Side-chain changes in an antibody Fv against a Bacillota nucleotidyltransferase domain

A surface that mixes carboxylates, exposed hydrophobic side chains and loop backbone is awkward to cover. Burying the hydrophobic parts tends to be favorable, but it also strips water from the polar groups beside them, which then need new partners. The site considered here, on a nucleotidyltransferase domain-containing protein from Bacillota, poses this problem to an antibody Fv.

Target sequence: MKFGISGDTLSIIISTLREFAEIKKASVFGSRALGNYKNGSDIDLVVFGPEVTTEIINLLSIKLNEELSLPYYFDVIHYETLDSKELKEHVDTFAKGFYP

Starting Fv: VH: EVQLVQSGAEVKKPGESLKISCKGSGYASIFSRMGWVRQMPGKGLEWMGYITMLDFQKRYSEKFKVQVTISADKSISTAYLQWSSLKASDTAMYYCARTDFDIYTGKYSYVWGQGTLVTVSS VL: DIVMTQTPLSLSVTPGQPASISCRSSQSLSHGDVIPQLHWYLQKPGQSPQLLIYEVSNRESGVPDRFSGSGSGTDFTLKISRVEAEDVGVYYCMQGFKGPDTFGQGTKVEIK

Co-folded model of the target and the binder:
């Protein structure tokens, strides 16, 4: 288990990220990066890539939350377009890379 | 301490629109969820859905998915529940509920608002 | 949505006697080694719901030790070792595992 996520689930997440060439890197943030997660905690993902668009984020979120039948809800954000100082500081400090 | 204050009771007619609010006092974490619960007169609790403060994802119970809209305004720490066209069957007490999780301390809190009574009658 | 089914729906108890409330989920709330997000609430007459037990078996601050929770998978139980007058109300189980949270139908506890 990494981030409280099974290896099988993590592999599915990675395979899904590979479908989007614009996504160059991805990290887990939030409670799963810090180890404070609960069973029902969301999986908080930040993706990196200068070519990542809002459409790509929306498509990725739909795949993870609706199409893949995973036992988690995912929150997906794009690093290069973050406008929250609090969130950016959290990601810069605590996010943990897992992709590529 | 987080406290949730809901807007006041409403008396409406069928077909009218309505938007009720739930405001959190104090700091609201980006990891908060704001949920809504219906309780029809003499009945049990029904979870309607919630909105995440991180990315404003809305997650509805299937029963309520097309009947209401959940939204939020993070600049004023307020969540909303909205009907475009009320029915008499919407008469109920509506509670907001907030789950705060402080990821730095591991502290978890569950807070409920006082309730908003909505009465829909002709 | 995950359906939560409580039994019994109503319970009339002599003061000082034990009570037990069952809650069954339509799908397993267990995932790996992580504790199930199964919670118990009490709604006393005229009040907002209050949390009693979180994550199956943990008592919320201020909840008496006569309340205990247990269970796993699809089957969960709330026990009151000795029912007191202030325990009157409607008890709900709730899951927070996936999707919108869902409640059981409620179990009304009354004193004989």
């Amino acid at each position: 288990m990494k981030f409280g996520i099974s290896g099988d689930t993590l592999s599915i997440i990675i395979s899904t990220l590979r479908e989007f060439a614009e996504i160059k890197k991805a990290s887990v943030f939030g409670s799963r990066a810090l180890g404070n997660y609960k069973n029902g905690s969301d999986i908080d993902l930040v993706v990196f890539g200068p070519e990542v668009t809002t459409e790509i984020i929306n498509l990725l979120s739909i795949k993870l939350n609706e199409e893949l039948s995973l036992p988690y809800y995912f929150d997906v954000i794009h690093y290069e377009t973050l406008d929250s100082k609090e969130l950016k500081e959290h990601v810069d400090t605590f996010a943990k890379g897992f992709y590529p | 301490e987080v406290q949730l204050v809901q807007s006041g009771a409403e008396v409406k007619k069928p077909g009218e629109s309505l938007k009720i609010s739930c405001k959190g006092s104090g700091y609201a974490s980006i990891f908060s969820r704001m949920g809504w619960v219906r309780q029809m007169p003499g009945k049990g609790l029904e979870w309607m859905g919630y909105i995440t403060m991180l990315d404003f994802q809305k997650r509805y119970s299937e029963k309520f998915k097309v009947q209401v809209t959940i939204s939020a305004d993070k600049s004023i720490s307020t969540a909303y529940l909205q009907w475009s066209s009320l029915k008499a069957s919407d008469t109920a007490m509506y509670y907001c509920a907030r789950t705060d999780f402080d990821i730095y301390t591991g502290k978890y809190s569950y807070v409920w608002g006082q309730g908003t009574l909505v009465t829909v009658s002709s | 949505d995950i359906v939560m089914t409580q039994t019994p729906l109503s319970l009339s108890v002599t003061p000082g006697q034990p009570a037990s409330i069952s809650c069954r989920s339509s799908q397993s709330l267990s995932h790996g080694d992580v504790i199930p997000q199964l919670h118990w609430y009490l709604q006393k007459p005229g009040q907002s719901p209050q949390l009693l037990i979180y994550e199956v078996s943990n008592r919320e601050s201020g909840v008496p030790d006569r309340f205990s929770g247990s269970g796993s998978g699809t089957d969960f139980t709330l026990k009151i070792s000795r029912v007191e007058a202030e325990d009157v109300g409607v008890y709900y189980c709730m899951q927070g595992f996936k999707g919108p949270d869902t409640f059981g139908q409620g179990t009304k506890v009354e004193i004989k």

All structures and every shift in binding described here are computational predictions, unconfirmed by experiment. Binder residues carry the prefix H: for the heavy chain or L: for the light chain, and target residues have no prefix. Numbering is sequential along each chain and follows no antibody scheme. Each variant is built on and compared with the baseline, the best design so far.

Changing L: glutamate 55 to glutamine, in CDR-L2, makes predicted binding weaker. The glutamate only grazes the target's Lys38, and the variant cannot be placed reliably on the target. Losing a long-range attraction to the lysine could matter, but so faint a contact does not settle the cause. The starting design remains the baseline.

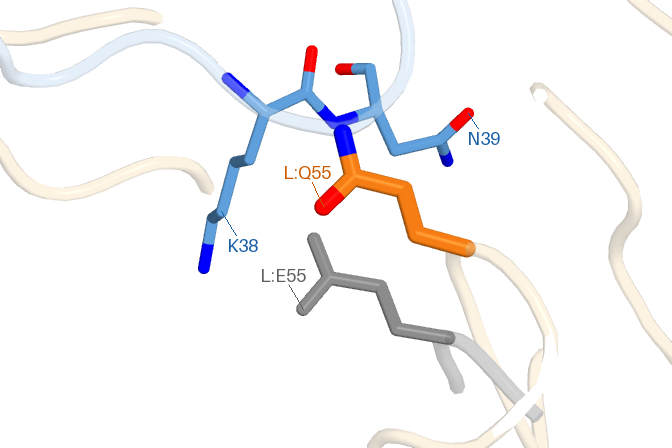
L: glutamate 55 to glutamine near Lys38 and Asn39, with the old side chain in gray, the new one in orange and target residues in blue. These views use one predicted model apiece and draw its polar contacts as dashes; only those that persist from model to model count as bonds in the text.

With L: glycine 96 changed to lysine, in CDR-L3, predicted binding is weaker. The glycine has no consistent target partner and the variant's placement is uncertain, so contacts offer no explanation. The loop may need glycine's small size or backbone freedom, and the glycine stays.

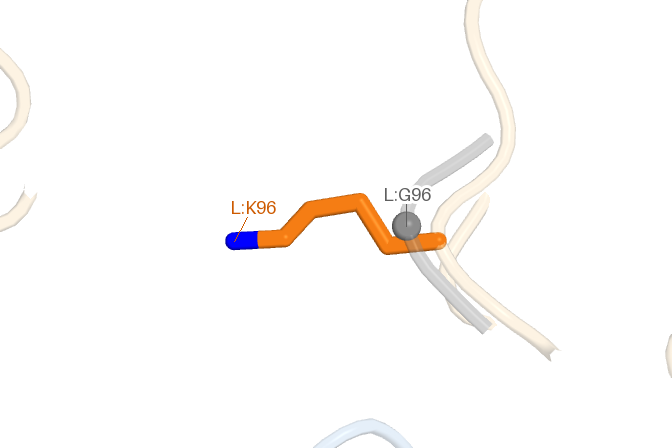
L: glycine 96 to lysine, with the variant laid onto the baseline's pose and no target residue near enough to draw.

The change of H: glutamine 57 to isoleucine, in CDR-H2, weakens predicted binding and is dropped. The glutamine lightly brushes Ser61 on a target helix, while the isoleucine variant settles into no dependable arrangement. A branched hydrocarbon cannot hydrogen-bond as an amide does, which may make it a poor neighbor for the serine.

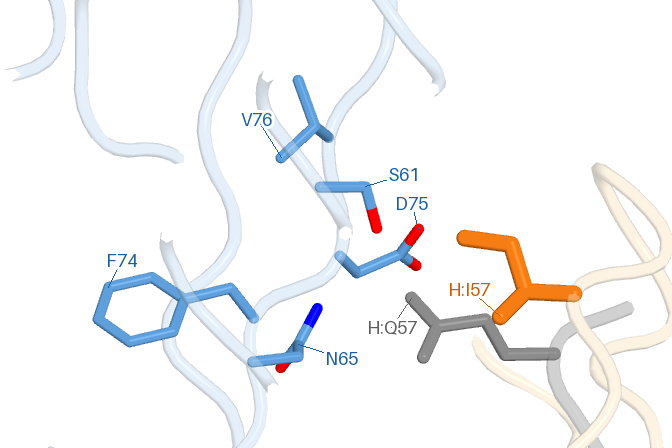
H: glutamine 57 to isoleucine, with target residues Ser61, Asn65, Phe74, Asp75 and Val76.

In CDR-H3, changing H: glycine 106 to asparagine gives weaker predicted binding. The glycine is just within reach of Asn36, and the variant's model is too uncertain to show new contacts. An added side chain might crowd the target loop or alter the turn of CDR-H3. The baseline keeps its glycine.

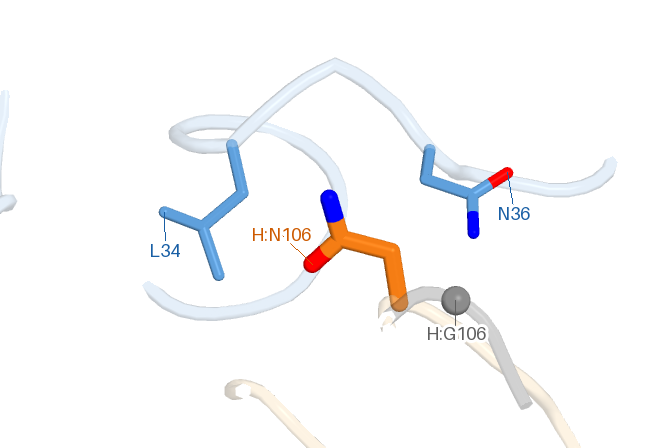
H: glycine 106 to asparagine, beside the target's Leu34 and Asn36.

When H: tyrosine 104 is changed to phenylalanine, also in CDR-H3, predicted binding is weaker. The tyrosine rests against Phe94 on a target helix, whereas no trustworthy complex emerges with phenylalanine. Only the hydroxyl is removed, which suggests that it has a role, although the ring contact does not reveal one. Tyrosine is retained.

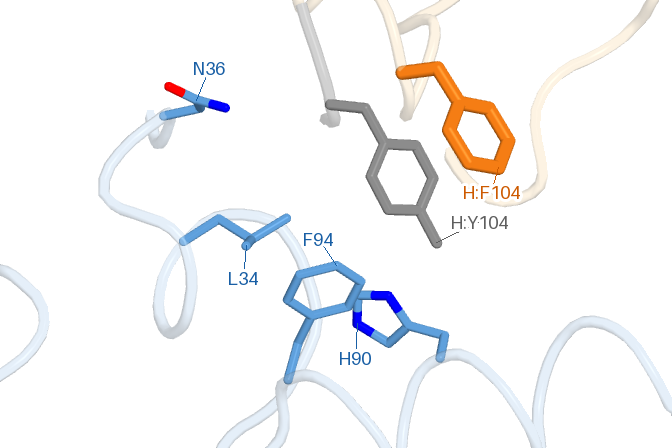
H: tyrosine 104 to phenylalanine, laid onto the baseline's pose among the target's Leu34, Asn36, His90 and Phe94.

Changing H: phenylalanine 101 to lysine, in CDR-H3, makes predicted binding stronger. The phenylalanine lies against Ser31 and Asn36, while the lysine forms salt bridges with a cluster made of Asp42, Asp44 and Asp75. A flexible, polar side chain plausibly suits this polar area better than a phenyl ring does.

The whole Fv also shifts, so the gain cannot be assigned to those salt bridges alone. H:Arg33 now packs against Tyr73, H:Tyr50 hydrogen-bonds to the same residue, and the framework residue H:Lys74 pairs with Asp83. In exchange, H:Phe31 leaves Gly30 and His90, and H:Leu54 leaves Phe29. This variant becomes the baseline.

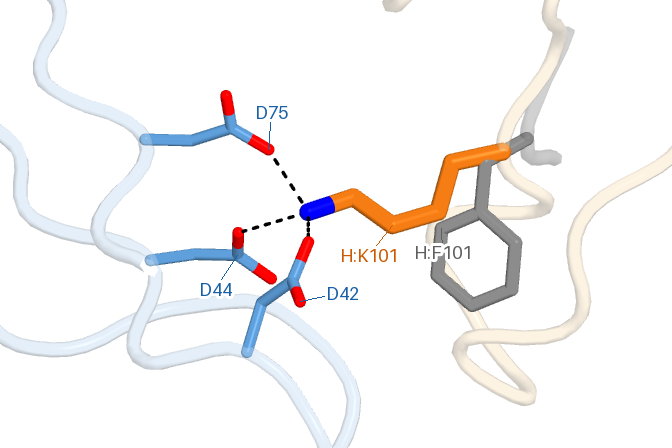
H: phenylalanine 101 to lysine, with the old binder laid onto the new pose beside the target's Asp42, Asp44 and Asp75.

The change of H: isoleucine 30 to proline, in CDR-H1, strengthens predicted binding and is carried forward. Both residues sit against Glu86 and Leu87 on a target helix. Nearby, H:Ile103 trades a contact with Phe29 for one with Leu87. Since position 30 keeps its partners, the benefit may come from proline restricting the backbone while still offering a nonpolar surface.

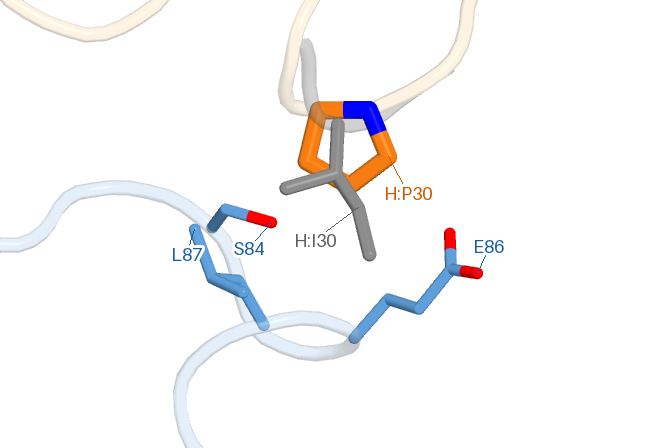
H: isoleucine 30 to proline, with target residues Ser84, Glu86 and Leu87.

At the next position, changing H: phenylalanine 31 to leucine gives much stronger predicted binding. The phenylalanine touches Phe29, Asp75 and Leu87, and the leucine keeps Phe29 and Asp75. Elsewhere, H:Leu54 gains packing against Ile77, and L:Phe97 against Tyr72. One reading is that a smaller hydrophobic side chain lets the rest of the Fv seat more closely, even though it touches less of the target itself. Leucine joins the baseline.

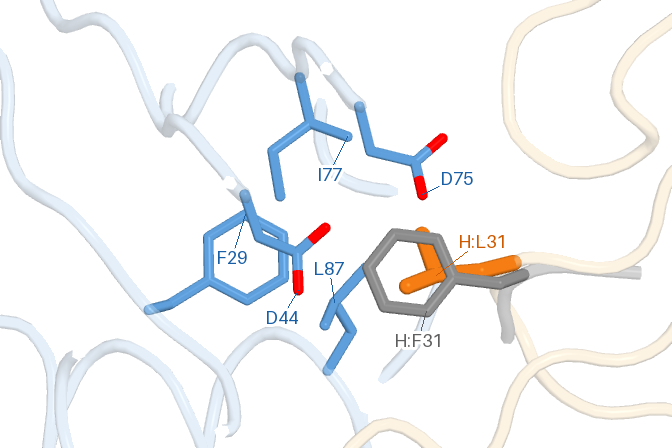
H: phenylalanine 31 to leucine, among the target's Phe29, Asp44, Asp75, Ile77 and Leu87.

With H: tyrosine 108 changed to lysine, in CDR-H3, predicted binding is about the same. The tyrosine packs against Asp42 and hydrogen-bonds to it, and the lysine substitutes a salt bridge. L:Asp33 gains a backbone hydrogen bond to Asn39, and L:Val34 moves from Gly40 to Pro71 and Tyr72, but H:Pro30 loses Glu86 and H:Leu31 loses Asp75. The exchanges appear to cancel, and the baseline is unchanged.

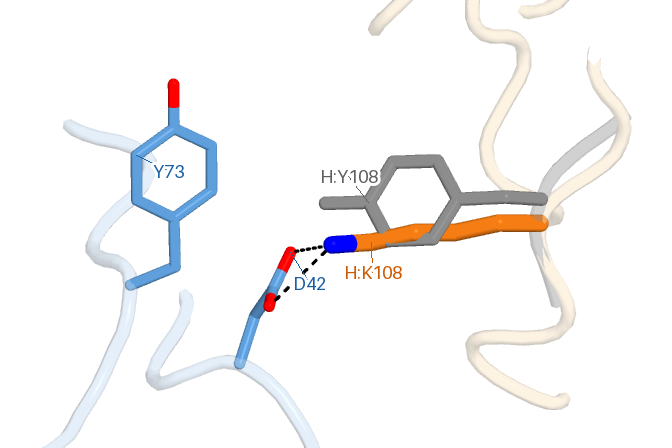
H: tyrosine 108 to lysine, next to the target's Asp42 and Tyr73.

Changing H: arginine 59 to tyrosine, in CDR-H2, weakens predicted binding. The arginine lies along Glu66 and forms a salt bridge with it, whereas the tyrosine turns to Ser61 for packing and a hydrogen bond. Other contacts reshuffle: H:Ile103, for example, gains a backbone hydrogen bond with Ser31 but loses Glu86, and L:Phe97 loses Tyr72. A neutral hydrogen bond probably fails to repay the lost charge pair, and arginine stays.

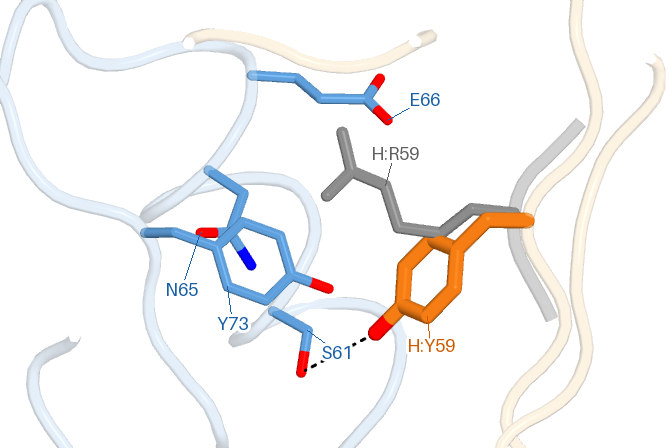
H: arginine 59 to tyrosine, with target residues Ser61, Asn65, Glu66 and Tyr73.

When H: glutamine 57 is changed to valine, predicted binding is much weaker. In the current baseline the glutamine is well engaged, packing against the target's Ile57 and hydrogen-bonding to Ser61 and the backbone of Val76. Valine touches Ile57 and Asn58 but can make neither bond. H:Leu31 also loses Asp75, and H:Lys74 its hydrogen bond to the Asp83 backbone. Together with the isoleucine variant, this suggests that the position needs the reach and polar tip of glutamine, which is kept.

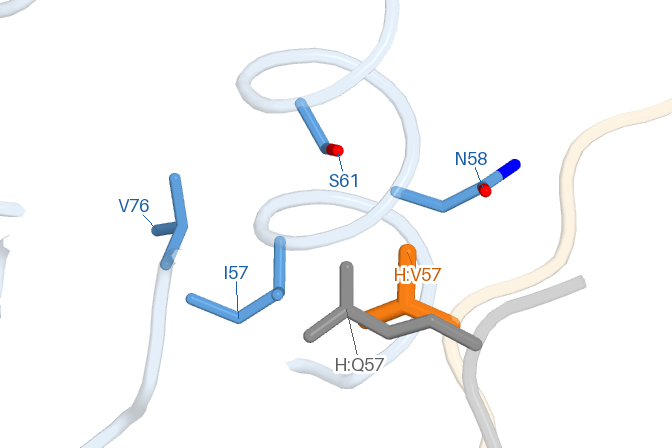
H: glutamine 57 to valine, near the target's Ile57, Asn58, Ser61 and Val76.

A combined variant changes H: lysine 107 to glutamate, H: tyrosine 108 to lysine and L: proline 100 to arginine, and its predicted binding is stronger. Position 107 makes no lasting target contact with either residue. H:Lys108 again replaces the tyrosine's contacts with a salt bridge to Asp42. In CDR-L3, L:Arg100 forms a salt bridge with Glu66, where the proline had no regular partner. H:Lys74 loses its bond to the Asp83 backbone, and L:Phe97 its contact with Tyr72.

Because the change at 108 is neutral alone, the new pairing with Glu66 is a plausible source of the gain. However, no variant isolates it, and the change at 107 or the combination could contribute. All three changes enter the baseline.

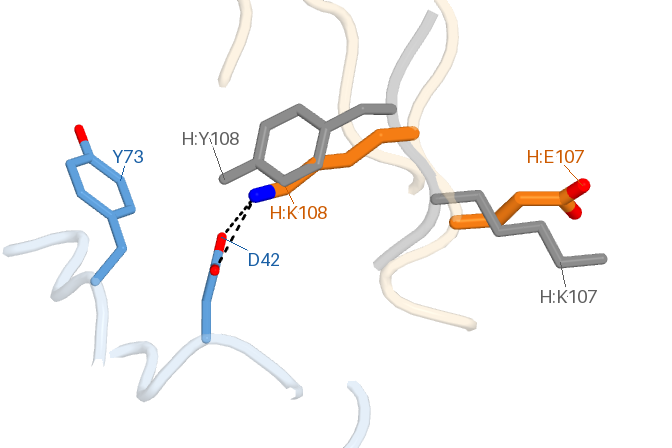
H: tyrosine 108 to lysine and H: lysine 107 to glutamate, with the target's Asp42 and Tyr73.

The change of H: tyrosine 50 to valine, in CDR-H2, leaves predicted binding essentially level. The hydrogen bond to Tyr73 disappears and valine finds no steady partner, while H:Leu31 picks up Leu87. Either the bond is worth little or the new packing offsets its loss. The baseline retains tyrosine.

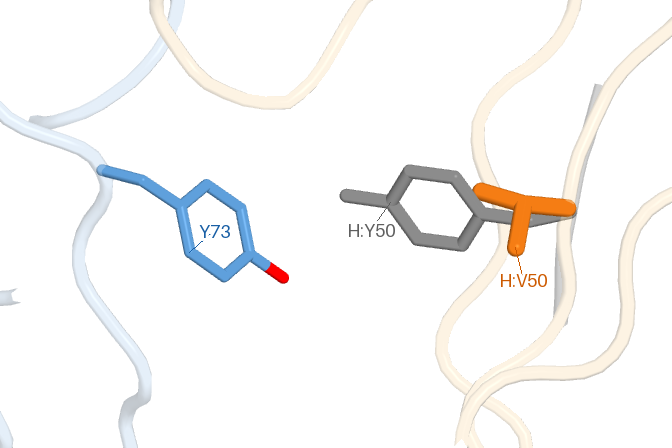
H: tyrosine 50 to valine, beside the target's Tyr73.

Changing H: lysine 101 to glutamate makes little difference to predicted binding. The salt bridges to Asp42, Asp44 and Asp75 are lost. The glutamate still packs against Asp42 and hydrogen-bonds to its backbone, but sits close to the negative charges of Asp42 and Asp44. Meanwhile H:Tyr50 gains packing against Tyr73, L:Ile35 reaches Asn39, and H:Ile103 exchanges Glu86 and Leu87 for a backbone hydrogen bond with Ser31.

These adjustments may compensate for the reversed charge. The result also suggests that the earlier gain at 101 owes more to replacing the ring with a flexible polar group than to positive charge itself. Lysine remains in the baseline.

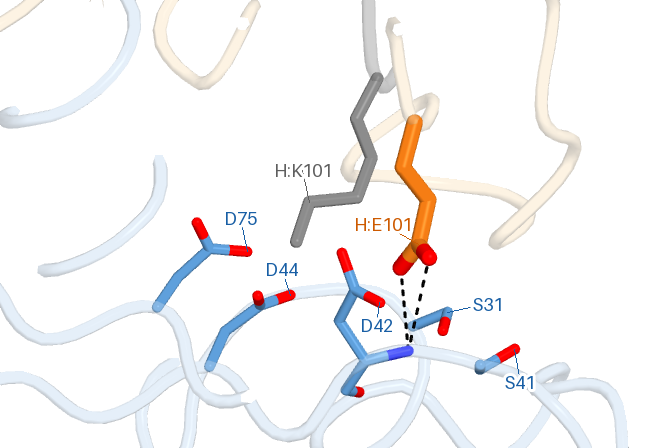
H: lysine 101 to glutamate, among the target's Ser31, Ser41, Asp42, Asp44 and Asp75.

With H: lysine 108 changed to arginine, predicted binding is about as before. Each forms a salt bridge with Asp42, so the larger guanidinium group seems to add nothing that the amine lacks. The change is not adopted.

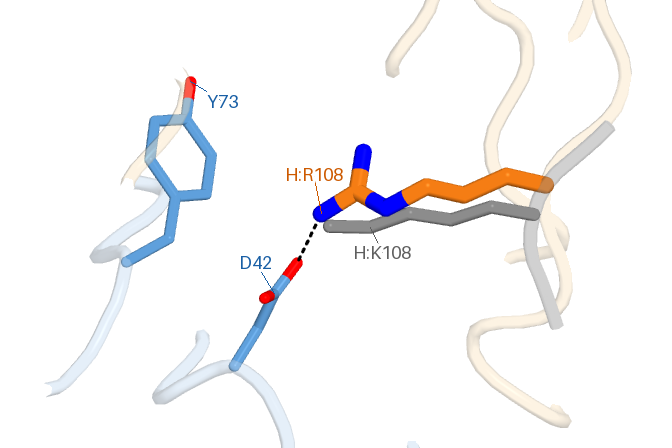
H: lysine 108 to arginine, with target residues Asp42 and Tyr73.

In CDR-L1, changing L: valine 34 to isoleucine makes predicted binding stronger. Valine touches Gly40 and Tyr72, and isoleucine keeps both while extending to Asn39 and Pro71. The extra carbon probably fills the space between these target loops more completely, with the same branching near the backbone. The change is kept.

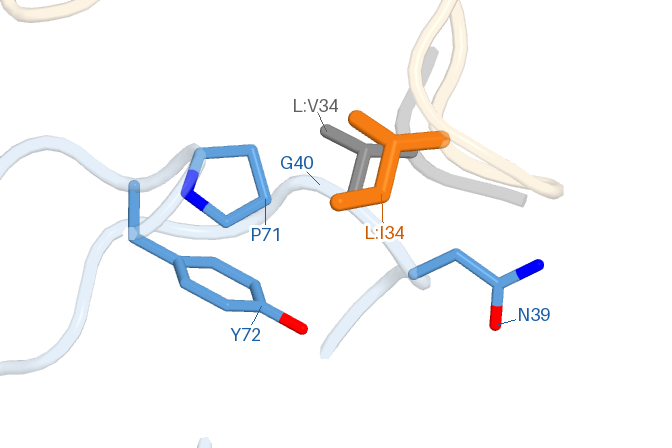
L: valine 34 to isoleucine, with the target's Asn39, Gly40, Pro71 and Tyr72.

This last variant is the best overall, with much stronger predicted binding than the start and a confidently modelled interface. It carries H:Pro30, H:Leu31, H:Lys101, H:Glu107, H:Lys108, L:Ile34 and L:Arg100.

Final Fv: VH: EVQLVQSGAEVKKPGESLKISCKGSGYASPLSRMGWVRQMPGKGLEWMGYITMLDFQKRYSEKFKVQVTISADKSISTAYLQWSSLKASDTAMYYCARTDKDIYTGEKSYVWGQGTLVTVSS VL: DIVMTQTPLSLSVTPGQPASISCRSSQSLSHGDIIPQLHWYLQKPGQSPQLLIYEVSNRESGVPDRFSGSGSGTDFTLKISRVEAEDVGVYYCMQGFKGRDTFGQGTKVEIK

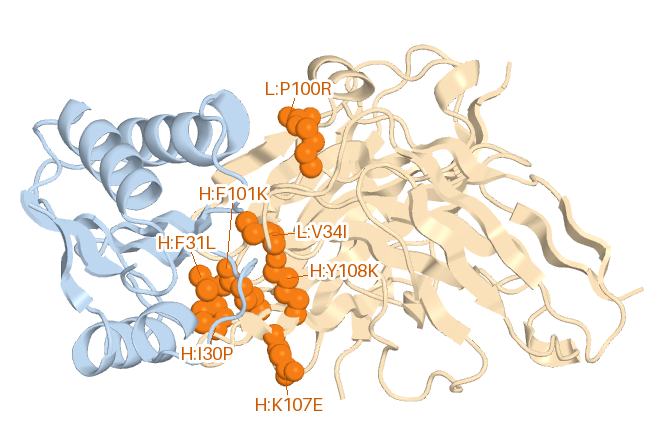
The final complex, with the target in pale blue, the binder in pale orange and side chains that differ from the start as orange spheres.

Against this target, the predictions favor nonpolar side chains of well-matched size: proline at H:30 against Glu86 and Leu87, leucine at H:31 against Phe29, and isoleucine at L:34 between the loops bearing Gly40 and Pro71. In the final model, H:Leu54 covers Ile77 and Leu82, while H:Ile103 and H:Tyr104 cover the helix from Glu86 to Phe94. L:His31 and L:Phe97 also meet Pro71, and L:Lys98 hydrogen-bonds to the nearby target backbone.

On the polar surface, the predictions favor glutamine at H:57 to reach Ser61 and the Val76 backbone, and arginine at H:59 to pair with Glu66. L:Arg100 shares that partner, though its support comes only from a combined change. The aspartate cluster is more tolerant, accepting lysine or glutamate at H:101 and tyrosine, lysine or arginine at H:108. The predictions argue against phenylalanine at H:31, H:101 or H:104, branched hydrocarbons at H:57 and tyrosine at H:59. With less structural explanation, they also favor leaving L:Glu55, L:Gly96 and H:Gly106 in place, even though these residues have little or no contact with the target.